Scientist: The target is a bacterial MetQ/NlpA family ABC transporter substrate-binding protein.

Target sequence: MKKLLFILGICSVFFANDNVIKIGVTPYPTAMILENVKDIVESEGYKLEIIEFDNYIVPNYALNDGELDANFTQSKPFIDIFNKERGTNLVGVGKIFVSPMGAYSNKLKNIKDLQKGAIIYIPSDSISCDRALELLTKYDIIGFSKDFKGDLKSVLDISYNPLNLTIKEVEAPQLTRTLSEGDLSVINTNYALVAGLNPIKNALIHEDINSKFINVLAVRSGDEKSPKTKALLKAMQSEKMREFLNTNFKDVLLPSF

Starting minibinder: MKFRESFEELVRDLKEYARFFKKKNGKDTLTPKEIKKLLDFVEDYKDTGYTEELLEELEKLVR

The predicted pose of the binder on its target:
Amino acid sequence: MKKLLFILGICSVFFANDNVIKIGVTPYPTAMILENVKDIVESEGYKLEIIEFDNYIVPNYALNDGELDANFTQSKPFIDIFNKERGTNLVGVGKIFVSPMGAYSNKLKNIKDLQKGAIIYIPSDSISCDRALELLTKYDIIGFSKDFKGDLKSVLDISYNPLNLTIKEVEAPQLTRTLSEGDLSVINTNYALVAGLNPIKNALIHEDINSKFINVLAVRSGDEKSPKTKALLKAMQSEKMREFLNTNFKDVLLPSF
Amino acid sequence: MKFRESFEELVRDLKEYARFFKKKNGKDTLTPKEIKKLLDFVEDYKDTGYTEELLEELEKLVR
């Protein structure tokens, strides 16, 4: 009686990495900020893997695909536009900081000195463009119809421009170069900082703490209250985080927790 | 309303996504699943008119 022995090689090819948190960041400032509270995340029993991206689009693809657990790369409005454009359902959780946008000039000492026909540079991407136009509106430099119904304002939507300003859109990384060219440049703060410009000290006008461009943790829908999300928010909304922002980014990255 | 991206920005993003996968798996190669995700990325930008050029860049990344 011959027994047929069929030996199946059992290959366990899966392992759960439920103790690893993979988070997408930008090299500056969010990578640096998160490194300072990494120990708090790890005290919750996780290994924090901080993954740097040189753009804001790819980390959201990686998050949506399940390759990351979270992103700390973007404001709430950016998530909303990404979701609309890509048919995704990413969720902003927990307010971390506001980074005020500022407007700078090499020529003017006061915003009231802005003259008829002045040249204003603003960011060309749709989100930063809208944000810059809102800042100019807050200081009564330009205005929009009360009946405006779009999601994002553009230069073409301006209905009140008493100084007949020429407003030019420039890619955000190039905006600091426009300081030698025009009268006023509205510059994303991460680029302004690289050029040694501080919105509180150097800007003629800047956003305040009530800005809707609050930087948040981004997760997939359904992960809002997961143990990994809770561990991240515990670190990112900690007193250690608040002290770090207030000490190292005073007047630039304002805690929103 | 759409993100404004030039051809050069799209190529940079495609390379960044590929680099992310290569770093994750510790190899200079891409798996069939990872290639599929890069192809899906290119498909999301088909209305730009750069699809053929982006596929050429993707082919360089998988060699």

All structures and outcomes here are computed predictions, with no experimental check behind them.

What happens with F41P, in the binder's second helix?

Colleague: It is predicted to be severely damaging. F41 rests against the target's Y61, and with proline there is no reliable placement of the binder. Proline removes the aromatic ring and also lacks the backbone NH a helix needs, so lost packing, a distorted helix or both could be responsible.

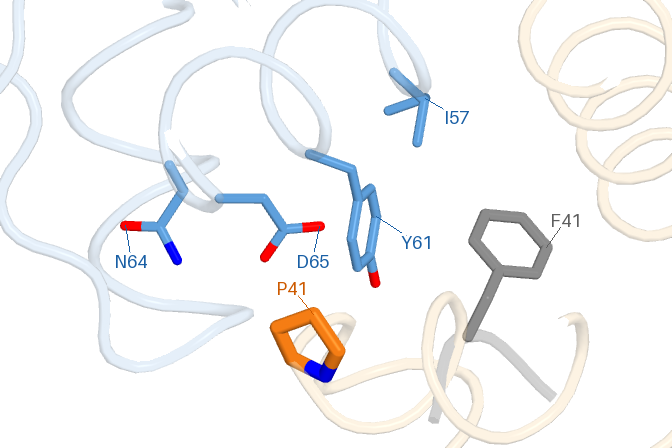
F41P laid onto the earlier pose near target I57, Y61, N64 and D65, with the old side chain gray, the new one orange and target residues blue. Only one of the repeated predictions is pictured each time, with dashes for its possible hydrogen bonds; some don't hold up in repeat predictions, and the text doesn't count them.

Scientist: And F21V, in the first helix?

Colleague: That candidate ranks far worse. F21 lies against the target's E67, and the valine version has no dependable pose. Valine is shorter and less comfortable in a helix, so it may fail to fill the space or to support the fold.

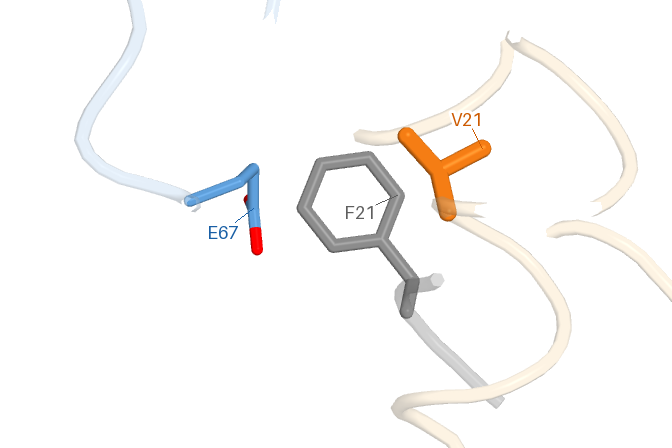
F21V with target E67.

Scientist: How does Y17F fare, on the same helix?

Colleague: It ranks worse. Y17 sits against V58 and Y61 on a target helix and hydrogen-bonds to the target's D65. Phenylalanine keeps the packing but has no hydroxyl to offer the carboxylate, which suggests that this bond matters.

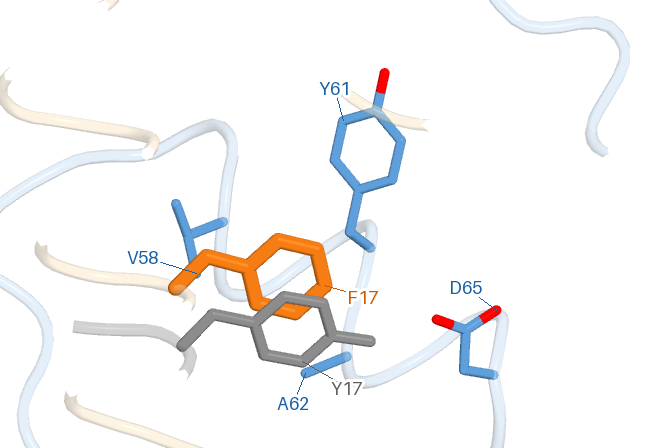
Y17F among target V58, Y61, A62 and D65.

Scientist: What about R4I, in the binder's N-terminal loop?

Colleague: The edit is predicted to be tolerated, with the ranking about level. R4 forms a salt bridge with the target's E169, whereas isoleucine only grazes the target's S124. That charge pair seems dispensable. The starting design remains the template, the best so far, on which each edit is made.

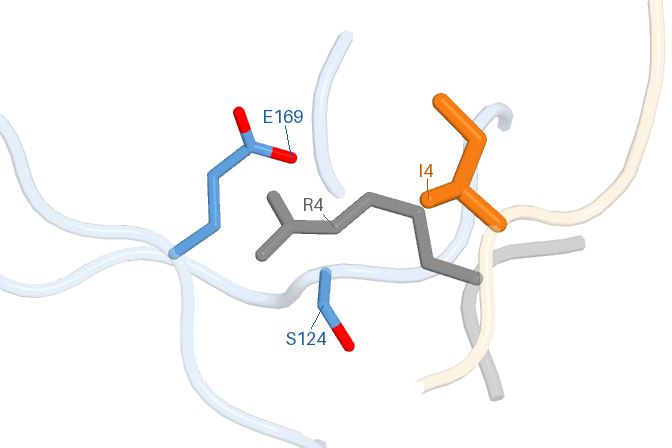
R4I near target S124 and E169.

Scientist: What does K24M do, further along the first helix?

Colleague: It is predicted to be advantageous and enters the template. Lysine pairs with the target's E67, while methionine settles against K22 and I51 on the target's strands. A flexible nonpolar chain plausibly suits isoleucine and the hydrocarbon stem of a lysine. Elsewhere, the binder's K37 switches its salt bridge from target E67 to D65, and the binder's K2 stops packing against target E85.

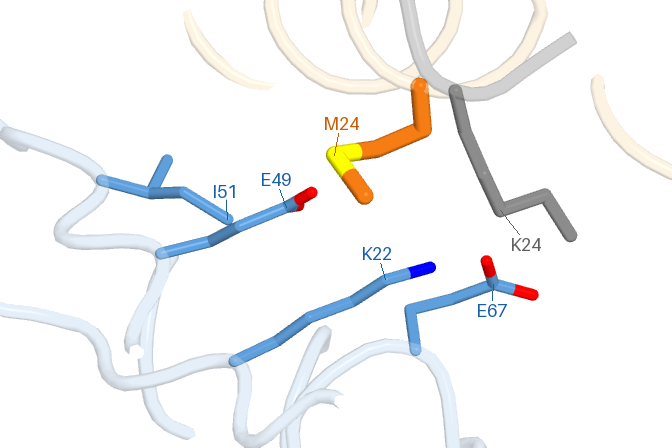
K24M with target K22, E49, I51 and E67.

Scientist: How does K2A compare, in the N-terminal loop?

Colleague: It ranks better, so it is carried forward with K24M. In the template, K2 only brushes the target's E85 and S126. Alanine nestles against E85, and its backbone hydrogen-bonds to both. The small side chain may let the main chain come closer.

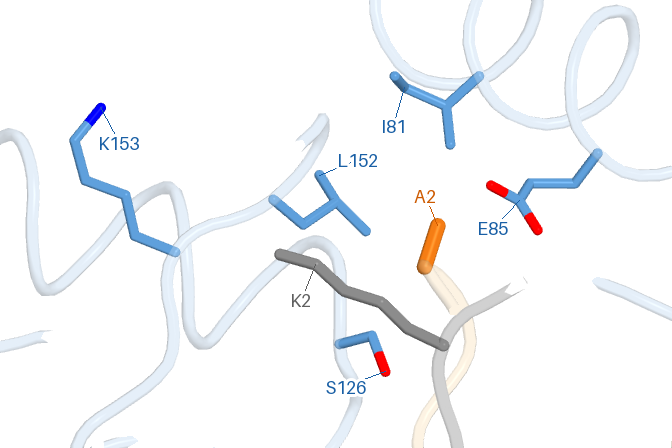
K2A near target I81, E85, S126, L152 and K153.

Scientist: And K37R, in the second helix?

Colleague: The ranking hardly moves, and the template keeps lysine. In this template, K37 reaches both D65 and E67 on the target. Arginine retains the packing and salt bridge with D65 but lets go of E67. Either positive side chain appears adequate beside this acidic patch.

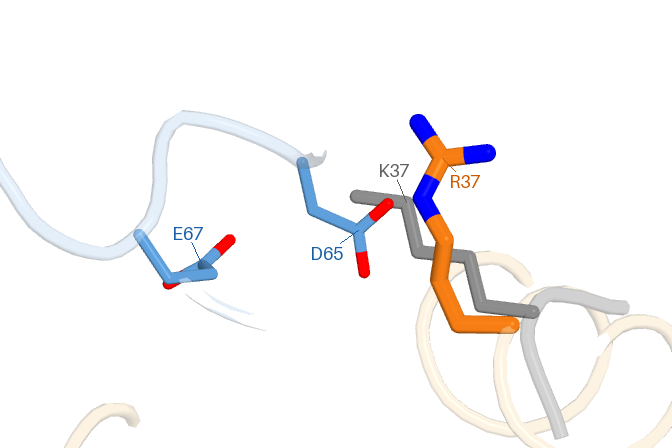
K37R with target D65 and E67.

Scientist: What comes of M1Y, at the very start of the chain?

Colleague: It is predicted to be neutral and is not kept. Methionine makes only glancing contact with the target's E85, and tyrosine hydrogen-bonds to it through the backbone. A bond at a probably mobile chain end may be worth little.

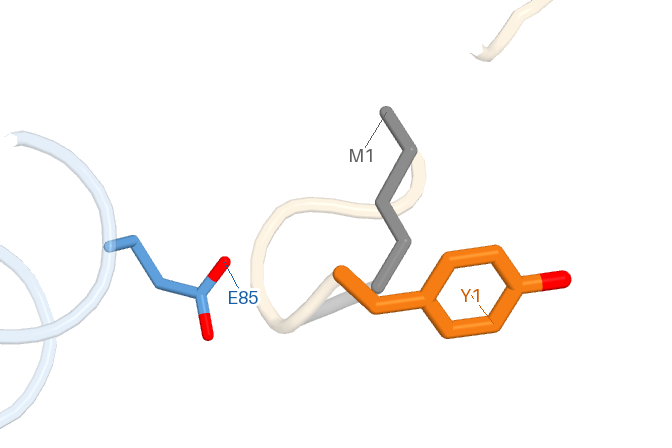
M1Y with target E85.

Scientist: What about F3R, in that same loop?

Colleague: This candidate ranks better and becomes the template. F3 lies among the target's I57, F78, I81, F82 and E85, and arginine leaves that largely hydrophobic patch to rest against the target's S126.

Other contacts change too. The binder's E16 gains packing on target V58, its Y45 gains packing on Y61, and its D44 backbone bonds to R86. Meanwhile, binder A2 loses its bond to E85, and E16 loses its packing on D54 and its bond to N55. Giving up the hydrophobic patch may let the helices seat better, though arginine's own contact doesn't explain the gain.

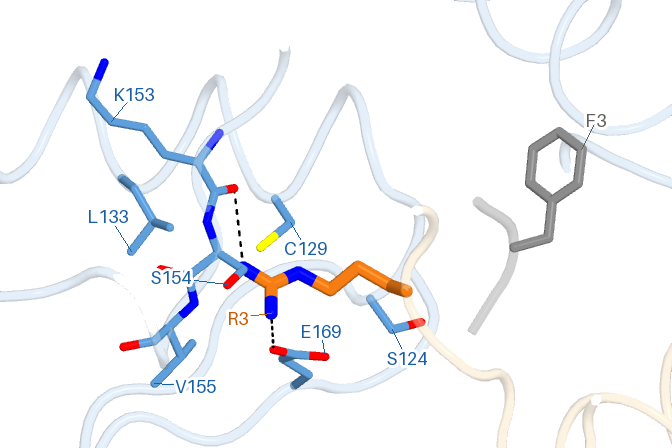
F3R with the old binder laid onto the new pose, near target S124, C129, L133, K153, S154, V155 and E169.

Scientist: How does D44L do, in the second helix?

Colleague: It is predicted to be highly damaging. D44 packs against the target's Y61 and hydrogen-bonds to it, while its backbone bonds to the target's R86. Leucine keeps only the packing, and the binder's Y45 loses touch with R86. New contacts from binder E16 and K37 don't compensate. A polar acceptor seems to suit this spot better than a hydrocarbon of similar size.

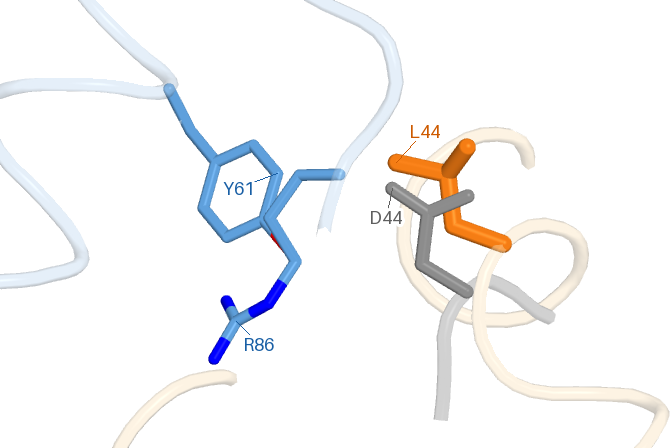
D44L with target Y61 and R86.

Scientist: And its neighbor, with Y45T?

Colleague: That ranks far worse. Y45 lies against the target's Y61 and R86, partners that suit a broad aromatic face. Threonine makes no lasting contact, the pose shifts, and the binder's D44 loses its backbone bond to R86. The ring probably helps hold this end of the helix in place.

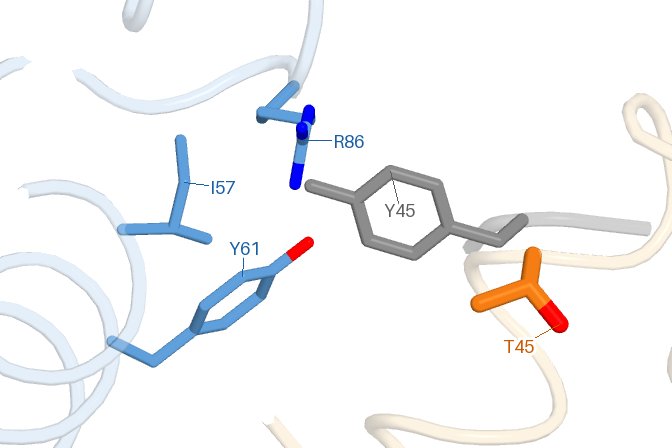
Y45T near target I57, Y61 and R86.

Scientist: Back in the first helix, what happens with Y17S?

Colleague: The prediction is heavily damaging. Tyrosine's packing on target V58 and Y61 and its bond to D65 give way to a complex with no trustworthy pose. Serine has a hydroxyl, but presumably lacks the reach to deliver it and the bulk to cover the surface.

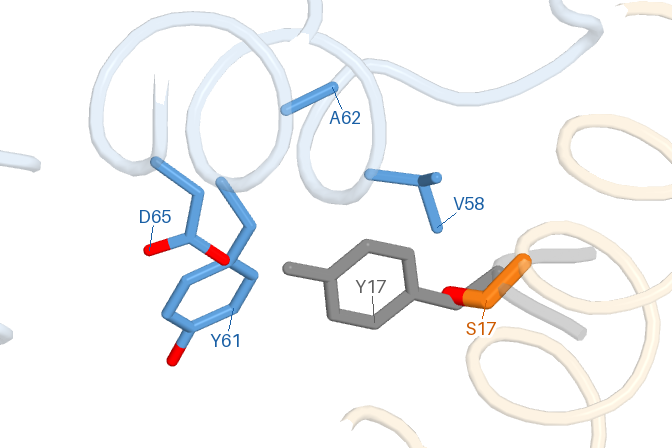
Y17S among target V58, Y61, A62 and D65.

Scientist: What does Y17F do on the current template?

Colleague: Here it ranks far worse, a larger drop than on the starting design. The ring still meets the target's V58 and Y61 and now touches A62, but the D65 bond is again absent. Extra packing apparently cannot replace it. The contacts don't show why the penalty is steeper.

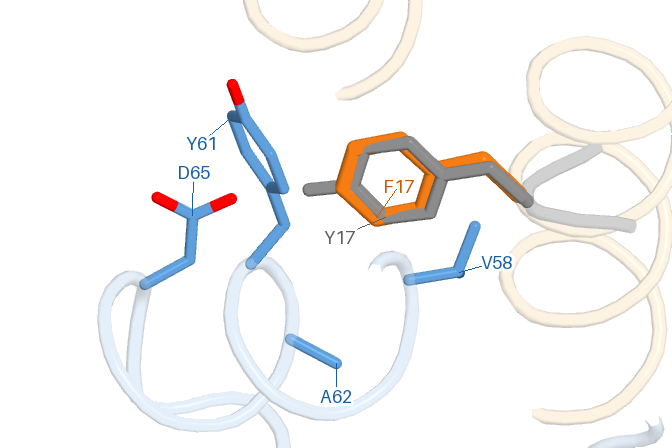
Y17F on the current template, with target V58, Y61, A62 and D65.

Scientist: How about R3I, in the N-terminal loop?

Colleague: It is predicted to be damaging, and arginine stays. Isoleucine leaves the target's S126 for I57, I81, F82 and E85, much of the patch phenylalanine occupied. The binder's A2 gains backbone bonds to target E85 and S126 and packs against L152. On the first helix, however, binder R12 loses its salt bridge to target E171 and its packing on Q174, and binder E9 no longer packs on E171. Both hydrophobic residues at position 3 rank below arginine, so anchoring the loop on that patch may come at the helices' expense.

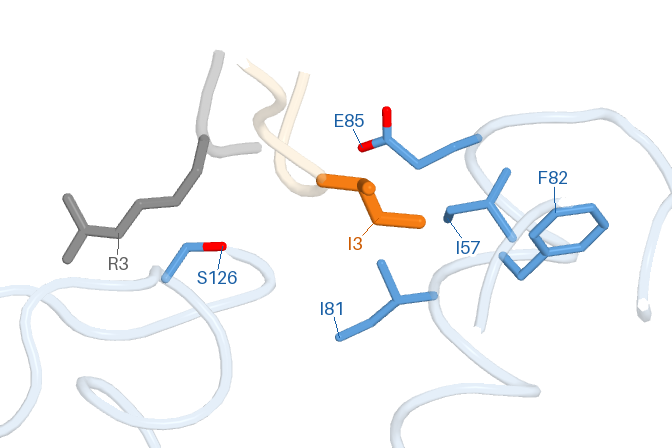
R3I with the old binder laid onto the new pose, near target I57, I81, F82, E85 and S126.

Scientist: And Y17W, in the first helix?

Colleague: The candidate ranks far worse. Tryptophan covers the target's V58, Y61 and A62, but its ring NH does not reproduce tyrosine's bond to D65. The binder's R19 gains a bond to the backbone of target E52, and its K37 a salt bridge with E67, without rescuing the result. Taken together, the edits here suggest that the site needs both a ring and a well-placed hydroxyl.

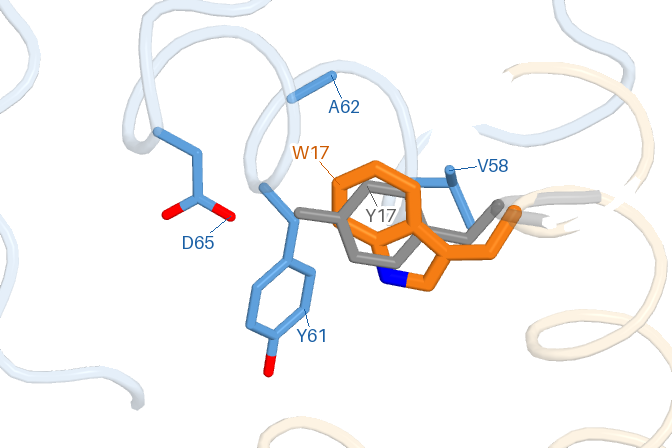
Y17W among target V58, Y61, A62 and D65.

Scientist: Which design comes out best overall?

Colleague: The template carrying K2A+F3R+K24M. It ranks far better than the start, and its interface is predicted with confidence.

Final sequence: MARRESFEELVRDLKEYARFFKKMNGKDTLTPKEIKKLLDFVEDYKDTGYTEELLEELEKLVR

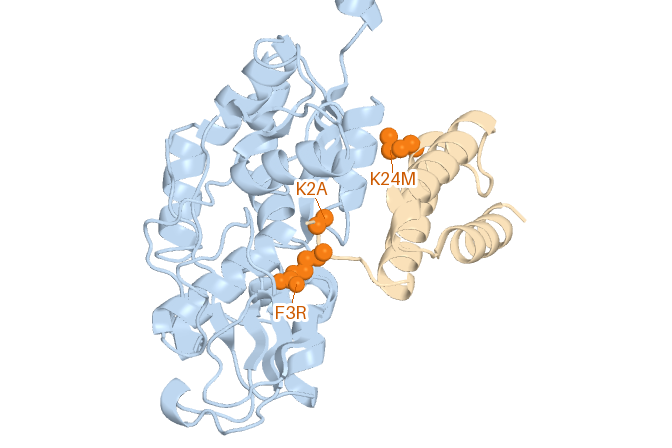
The whole final complex, with the target pale blue, the binder pale orange and side chains that differ from the start as orange spheres.

Scientist: So what does this target want from a binder?

Colleague: The predictions favor aromatic packing and well-placed polar groups around the target's V58, Y61, D65, E67 and R86. On the binder's first helix, that means tyrosine at 17, phenylalanine at 21, and methionine over lysine at 24, facing target K22 and I51. On the second, it means phenylalanine at 41, aspartate at 44 and tyrosine at 45, all meeting target Y61, with lysine or arginine at 37 beside D65.

Binder R12, D13, E16 and F20 also sit in the modelled interface, with F20 spanning target I51, F53, A62, E67 and L68, but no candidate tests them. In the loop, the predictions prefer alanine to lysine at 2 and arginine at 3, while the edits at 1 and 4 make little difference.

They disfavor proline at 41, smaller replacements for the interface aromatics, trading the hydrogen bonds at 17 or 44 for nonpolar contact, and a hydrophobic residue at 3, even though it touches more of the target.